Shaping a minibinder against a bacterial YhcH/YjgK/YiaL family protein

The target, a YhcH/YjgK/YiaL family protein or one domain of it: MIYDEFENIGLYCKQGDKLHRALKYAFGFDLSQPDGEYEVEGREIFAKVQTYETAPAEEKKFESHKEYYDIQVLRSGCERQDISLGQKLEPLGEYDPHKDVIKLKAPQIYSSIVMEPGKFAVFYPQDIHRPNCNLNGKCKVRKICMKVKI

The starting binder, 71 residues long: GRVAELEAALARARASGAPPEELAAIEFELETALYLLFFRSQNTGDPSIMSLRDWRDWREDHNRAFGLPPQ

Structure prediction before any mutation:
């Protein structure tokens, strides 16, 4: 996974590669535009723009993706995400090919990151994460989730 | 600020005949700084930092100059 500030994107991508194009779309998104799905480069790169309130971590499930990188950029609010690297994937249900998601049993060992405007996270298929968790109680969040086809 | 510093650095590098890879590195950093400036303008609701019109104009010119698709 990657977790860093946008200022540091030159450590991870070069001019015009997929990660760079996706990150620029998310950081350059005009906030007057509505929530929804935006095809940036067809189904190779698309954006999901969502507004929600965070919830207690106990109410959320760990997940991973198979067909796309999951790139997350908060435009407002803050949230905690729980992450576990190198853990075995233990399914709670079937893979959803429409949403490109599988829900997972909570790993015994995990870490947490703070998502806030100016930061980004990249989740590869092996990166188990539990998004949308309260940091310091309930928070309204606007998030851009970029999906980049592997 | 950071944008003004990078614009000055780019102007100096061009005037001195810097190699293309040095110019490209400064241009990459300048692009990153301009995206962050727009991001801050949007998040604070302060168009004096960077108006939506100026952002759209810059981004259109930039994408055309680098052969990037419109966004």

The site includes target F6, E7 and the stretch from H20 to L31. Binder helix 2 lies across it, setting F28, Y35, L36 and F39 against the surface while its E31 pairs with target K24. Every structure and binding outcome here is computed, not measured. Substitutions always refer to the binder, and each step starts from the running best and is compared with it.

Do L36P and P69D improve predicted recognition of the target? Result: no, it worsens sharply. Binder L36 rests against target F6 and E7, while P69, in a loop, only grazes target E41. The variant cannot be placed reliably. Proline probably disrupts helix 2, though the pair prevents separate blame.

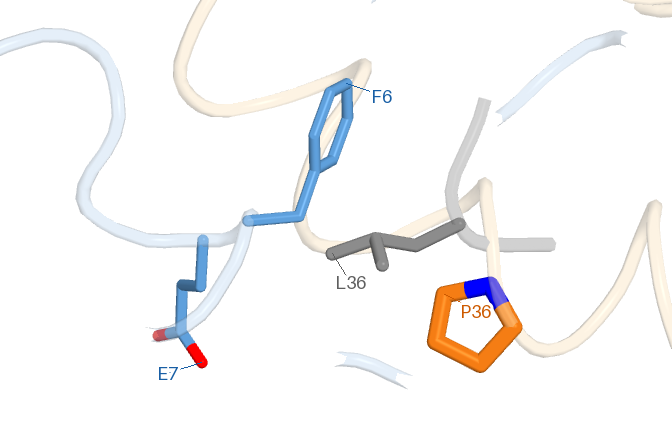
L36P overlaid on the earlier pose near target F6 and E7, with the old side chain gray, the new one orange and target residues blue. Each close-up shows one of several predicted models, with close polar atoms joined by dashes; some don't hold up in repeat predictions, and the text doesn't count them.

Quick check on Y35F with F38Y: predicted gain, loss or wash? Result: a large loss. In helix 2, Y35 touches target F6, K24 and G28, and F38 also covers that glycine. Removing a hydroxyl from one ring and adding one to the other leaves no trustworthy pose, so the contacts cannot say which matters.

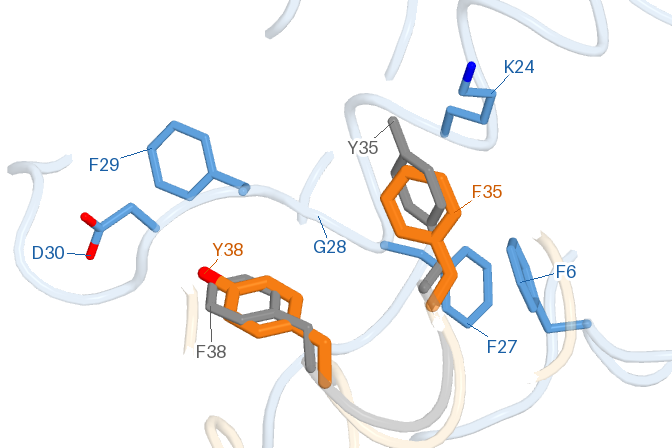
Y35F and F38Y near target F6, K24 and F27 through D30.

Do N43T and A65D sacrifice predicted binding strength? Result: no, strength improves. In helix 2, N43 hydrogen-bonds to the backbone of target R75, whereas threonine leans on target P117. In helix 3, A65 has no steady partner, but aspartate forms a salt bridge with target K24. That charge pairing is a plausible benefit, although neither substitution is tested alone. Both carry forward.

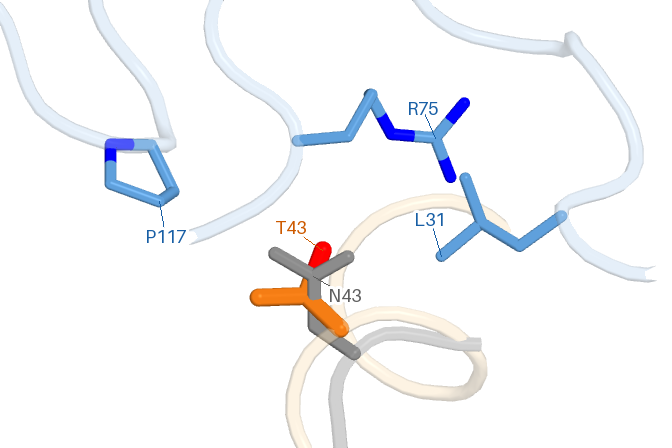
N43T with target L31, R75 and P117.

Does F66R improve modelled recognition? Result: no, it worsens. From helix 3, F66 lies against target R21, K24, Y25 and V40, while arginine holds no steady contact. A ring suits those nonpolar surfaces, including the long stems of the basic residues, and another positive charge is probably unwelcome there.

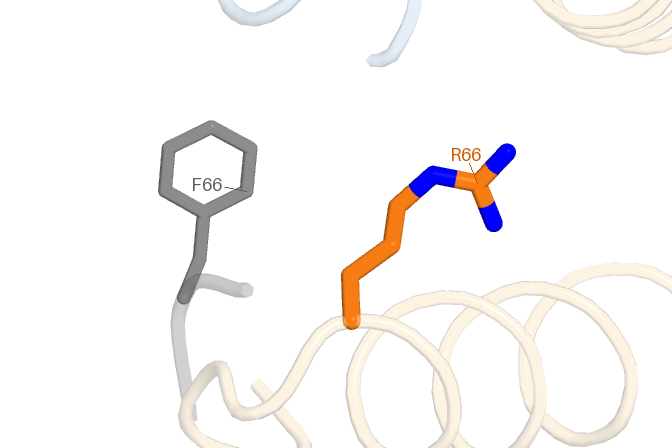
F66R, with the old binder overlaid on the new pose and no target residue close enough to draw.

Is W58F a predicted gain, loss or wash? Result: a gain. Both rings reach from helix 3 to target G28, so the contacts alone do not explain it. Glycine leaves backbone exposed for a flat ring to cover, and the smaller ring may fit more comfortably. W58F joins the running best.

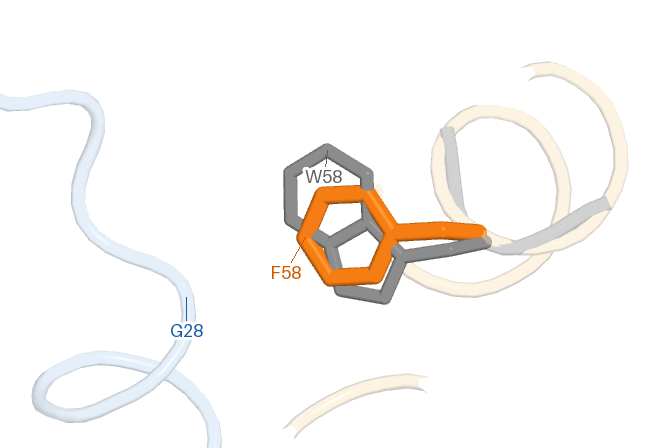
W58F beside target G28.

Do L36P and F66V cost predicted strength? Result: yes, a great deal. They replace the leucine against target F6 and E7 and the ring against target R21, K24, Y25 and V40, and no dependable pose emerges. A broken helix and a shrunken nonpolar contact could both contribute.

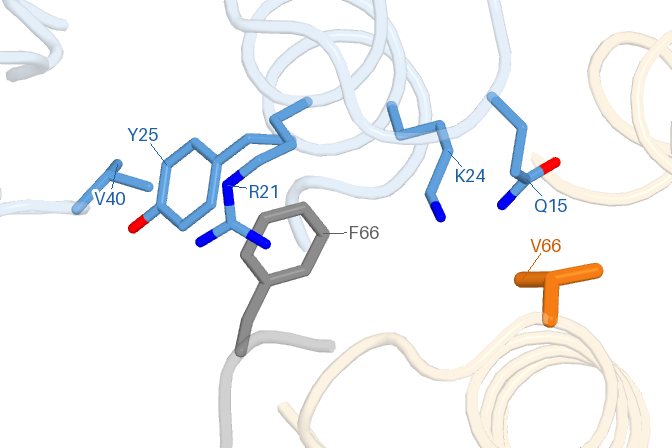
F66V overlaid on the earlier pose near target Q15, R21, K24, Y25 and V40.

Does H62Y improve predicted recognition? Result: no, it falls steeply. H62, in helix 3, touches target G28, while tyrosine instead hydrogen-bonds to target Q15. Binder L52 picks up target D30, but binder F58, D65 and F66 lose their contacts with target G28, K24 and R21, respectively. The new hydrogen bond seems to come at the price of unseating the helix.

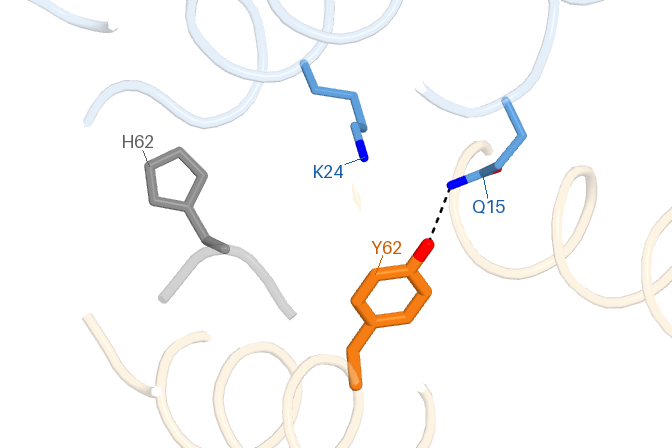
H62Y near target Q15 and K24, with the old binder overlaid on the new pose.

And H62E: gain, loss or wash in the prediction? Result: a large loss. Glutamate gives up target G28 and finds no steady partner. Binder W55 now reaches that glycine, but F58, D65 and F66 lose the same contacts as with tyrosine.

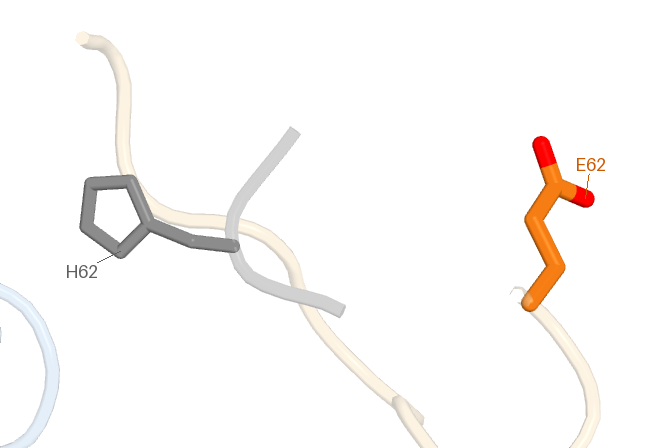
H62E, with the old binder overlaid on the new pose and no target residue within drawing range.

Does H62R sacrifice expected strength? Result: yes, severely. Arginine makes no lasting contact, and again binder F58 leaves target G28 and binder F66 leaves target R21. With a larger ring and both charges faring badly, the likely lesson is that histidine's compact shape helps seat helix 3.

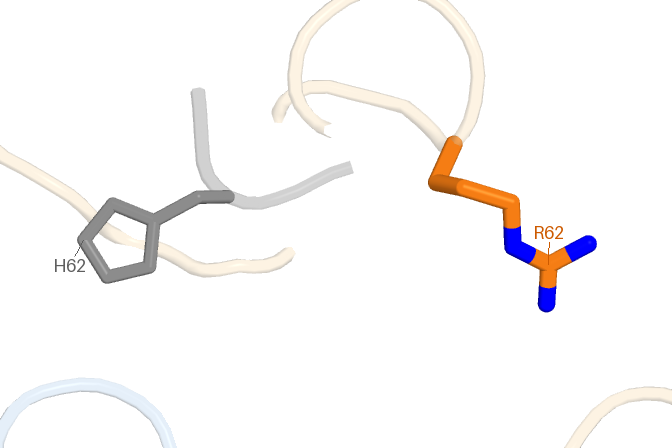
H62R, with the old binder overlaid on the new pose and no target residue near enough to show.

Do F28Y and E31D, both in helix 2, improve computed recognition? Result: no, it worsens. Tyrosine keeps the phenylalanine's contacts with target G10, Q15 and H20, adds K14 and a hydrogen bond to the C13 backbone, but loses I9. The shorter aspartate retains the salt bridge to target K24 but drops the close packing there and the hydrogen bond to target H20. Either set of losses might outweigh the additions.

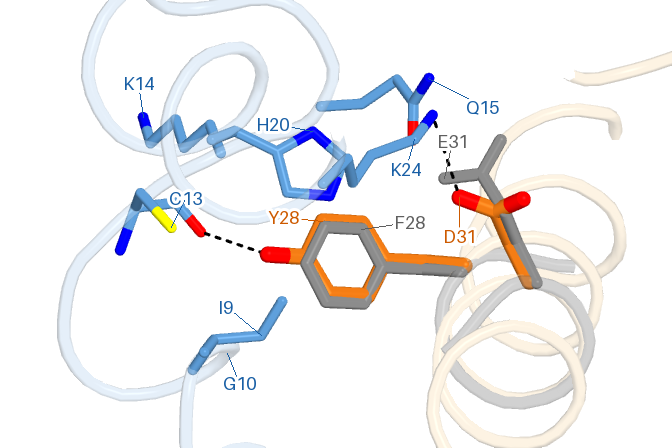
F28Y and E31D among target I9, G10, C13, K14, Q15, H20 and K24.

Are E31Y and F66L a predicted gain, loss or wash? Result: a large loss, with no reliable placement. Tyrosine removes the charge that binder E31 offers target K24 and H20, while leucine replaces the flat ring beside target Y25. Both are plausible causes.

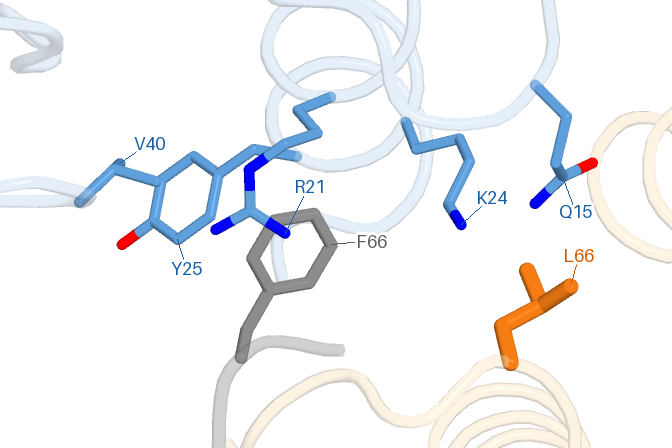
F66L overlaid on the earlier pose near target Q15, R21, K24, Y25 and V40.

Does F38H sacrifice predicted strength? Result: no, strength is about preserved. Histidine covers target G28 as phenylalanine does, suggesting that this contact can accept a smaller, more polar ring. The running best keeps F38.

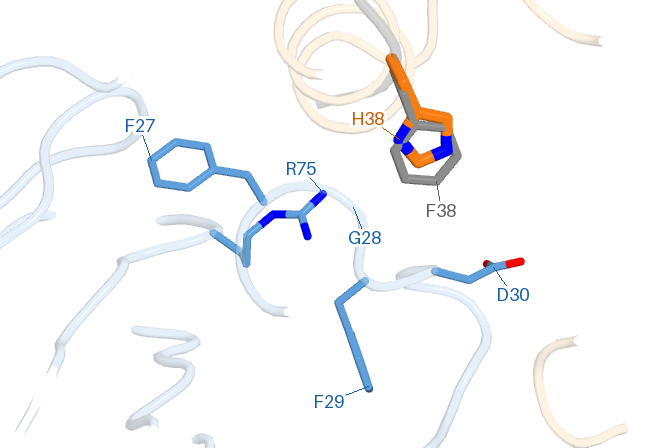
F38H near target F27, G28, F29, D30 and R75.

Do F39R and R40Y improve modelled recognition? Result: no, it is far worse, and the pose becomes uncertain. In helix 2, F39 nestles against target F27, R75, P117 and G118, and R40 forms a salt bridge with target E7. The pair puts a positive charge by target R75 and removes a favorable one next door, and either could hurt.

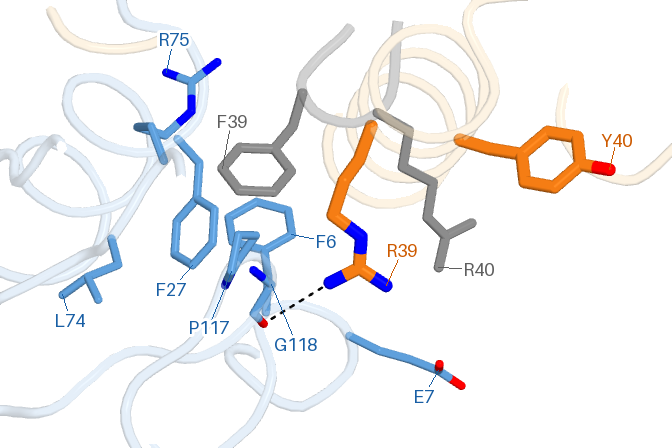
F39R and R40Y near target F6, E7, F27, L74, R75, P117 and G118.

What about E7R in binder helix 1: predicted gain, loss or wash? Result: a gain. Neither side chain steadily touches the target. Elsewhere, binder E31 adds a hydrogen bond to target Q15, and binder P70 meets target Q33. The effect appears indirect, and the contacts do not reveal how it arises. E7R carries forward.

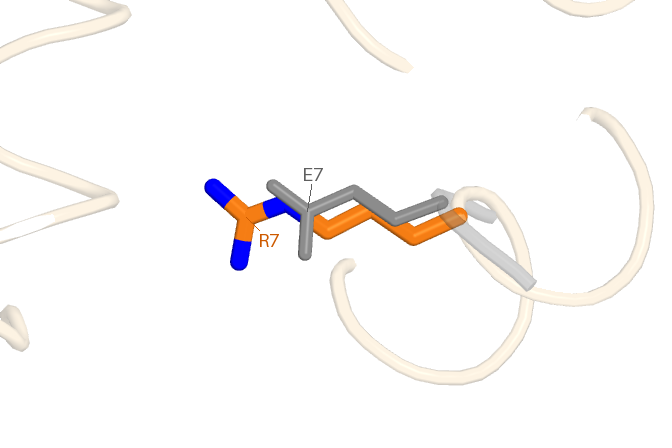
Binder E7R, with no target residue close enough to draw.

Do E31F and F66V sacrifice computed strength? Result: yes, heavily. Phenylalanine at binder position 31 loses the links to target Q15, H20 and K24, and valine keeps only target Y25 from the old ring's patch. Binder F28 gains target K14 and binder H62 gains target Y25, while binder P70 leaves target Q33. Lost charge pairing and reduced coverage probably both count.

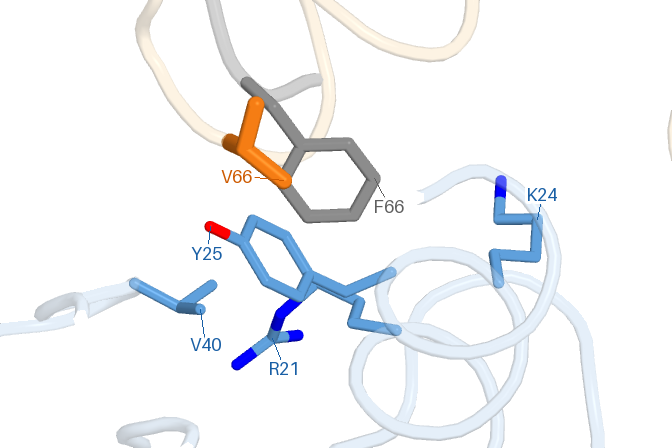
F66V near target R21, K24, Y25 and V40.

Do T32I and F58E improve predicted recognition? Result: no, it worsens greatly. In helix 2, isoleucine touches target F6, E7 and I9 just as threonine does, but glutamate at 58 abandons target G28. Binder L52 gains target D30, while binder E31, D61 and H62 lose their links to target Q15, K24 and G28, respectively. The missing ring is the likelier cause, though it is not isolated.

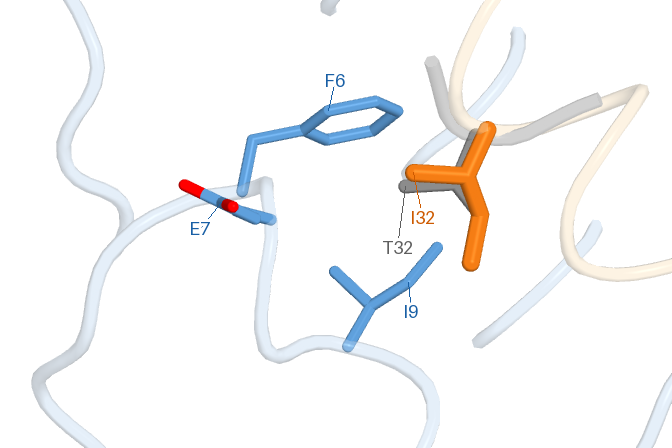
T32I with target F6, E7 and I9.

Are E29K and T43Q, both in helix 2, a predicted gain, loss or wash? Result: a wash. Position 29 has no steady partner with either charge. Glutamine rests on target P117, where threonine only brushes P117 and R75, and binder P70 loses target Q33. Neither substitution is kept.

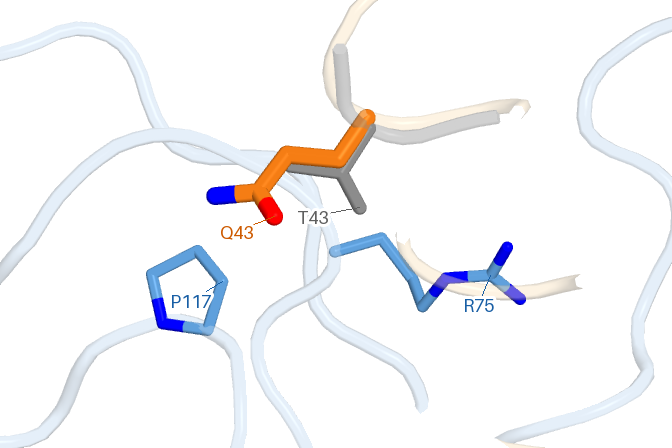
T43Q near target R75 and P117.

The overall best carries E7R, N43T, W58F and A65D. It is predicted to bind far better than the start, with a confidently modelled interface.

Its sequence: GRVAELRAALARARASGAPPEELAAIEFELETALYLLFFRSQTTGDPSIMSLRDWRDFREDHNRDFGLPPQ

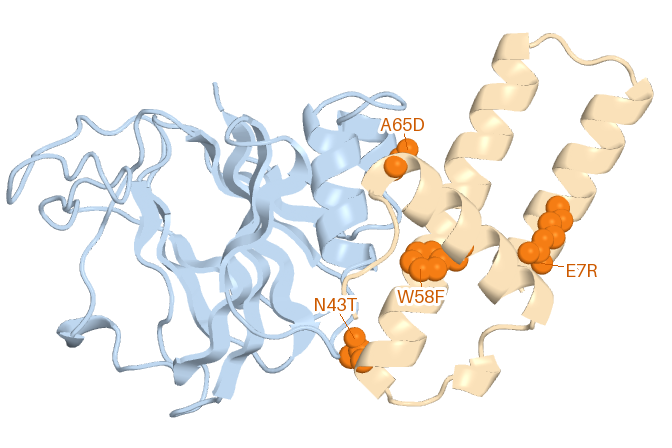
The final complex, with the target pale blue, the binder pale orange and side chains that differ from the start as orange spheres.

The predictions favor a binder that covers target G28 with rings and surrounds target K24 with acids. Around the glycine, that means binder Y35, phenylalanine over tryptophan at 58, histidine at 62, and phenylalanine or histidine at 38. Around the lysine, it means binder E31, which also reaches target Q15 and H20, supported by D61 and D65.

Nonpolar contacts complete the modelled interface: binder F28 by target I9 and H20, L36 by target F6, F39 by target F27 and P117, and F66 by target Y25 and V40. Of these, only F66 is changed alone, so the case for the others is less direct. Binder positions 29 and 43 appear more forgiving, and arginine is favored at binder position 7. The predictions argue against tyrosine or a charged replacement at 62 and arginine at 66. From paired substitutions, they also caution against proline within helix 2, an aromatic in place of E31, and trading the rings at 39, 58 or 66 for charged or smaller side chains.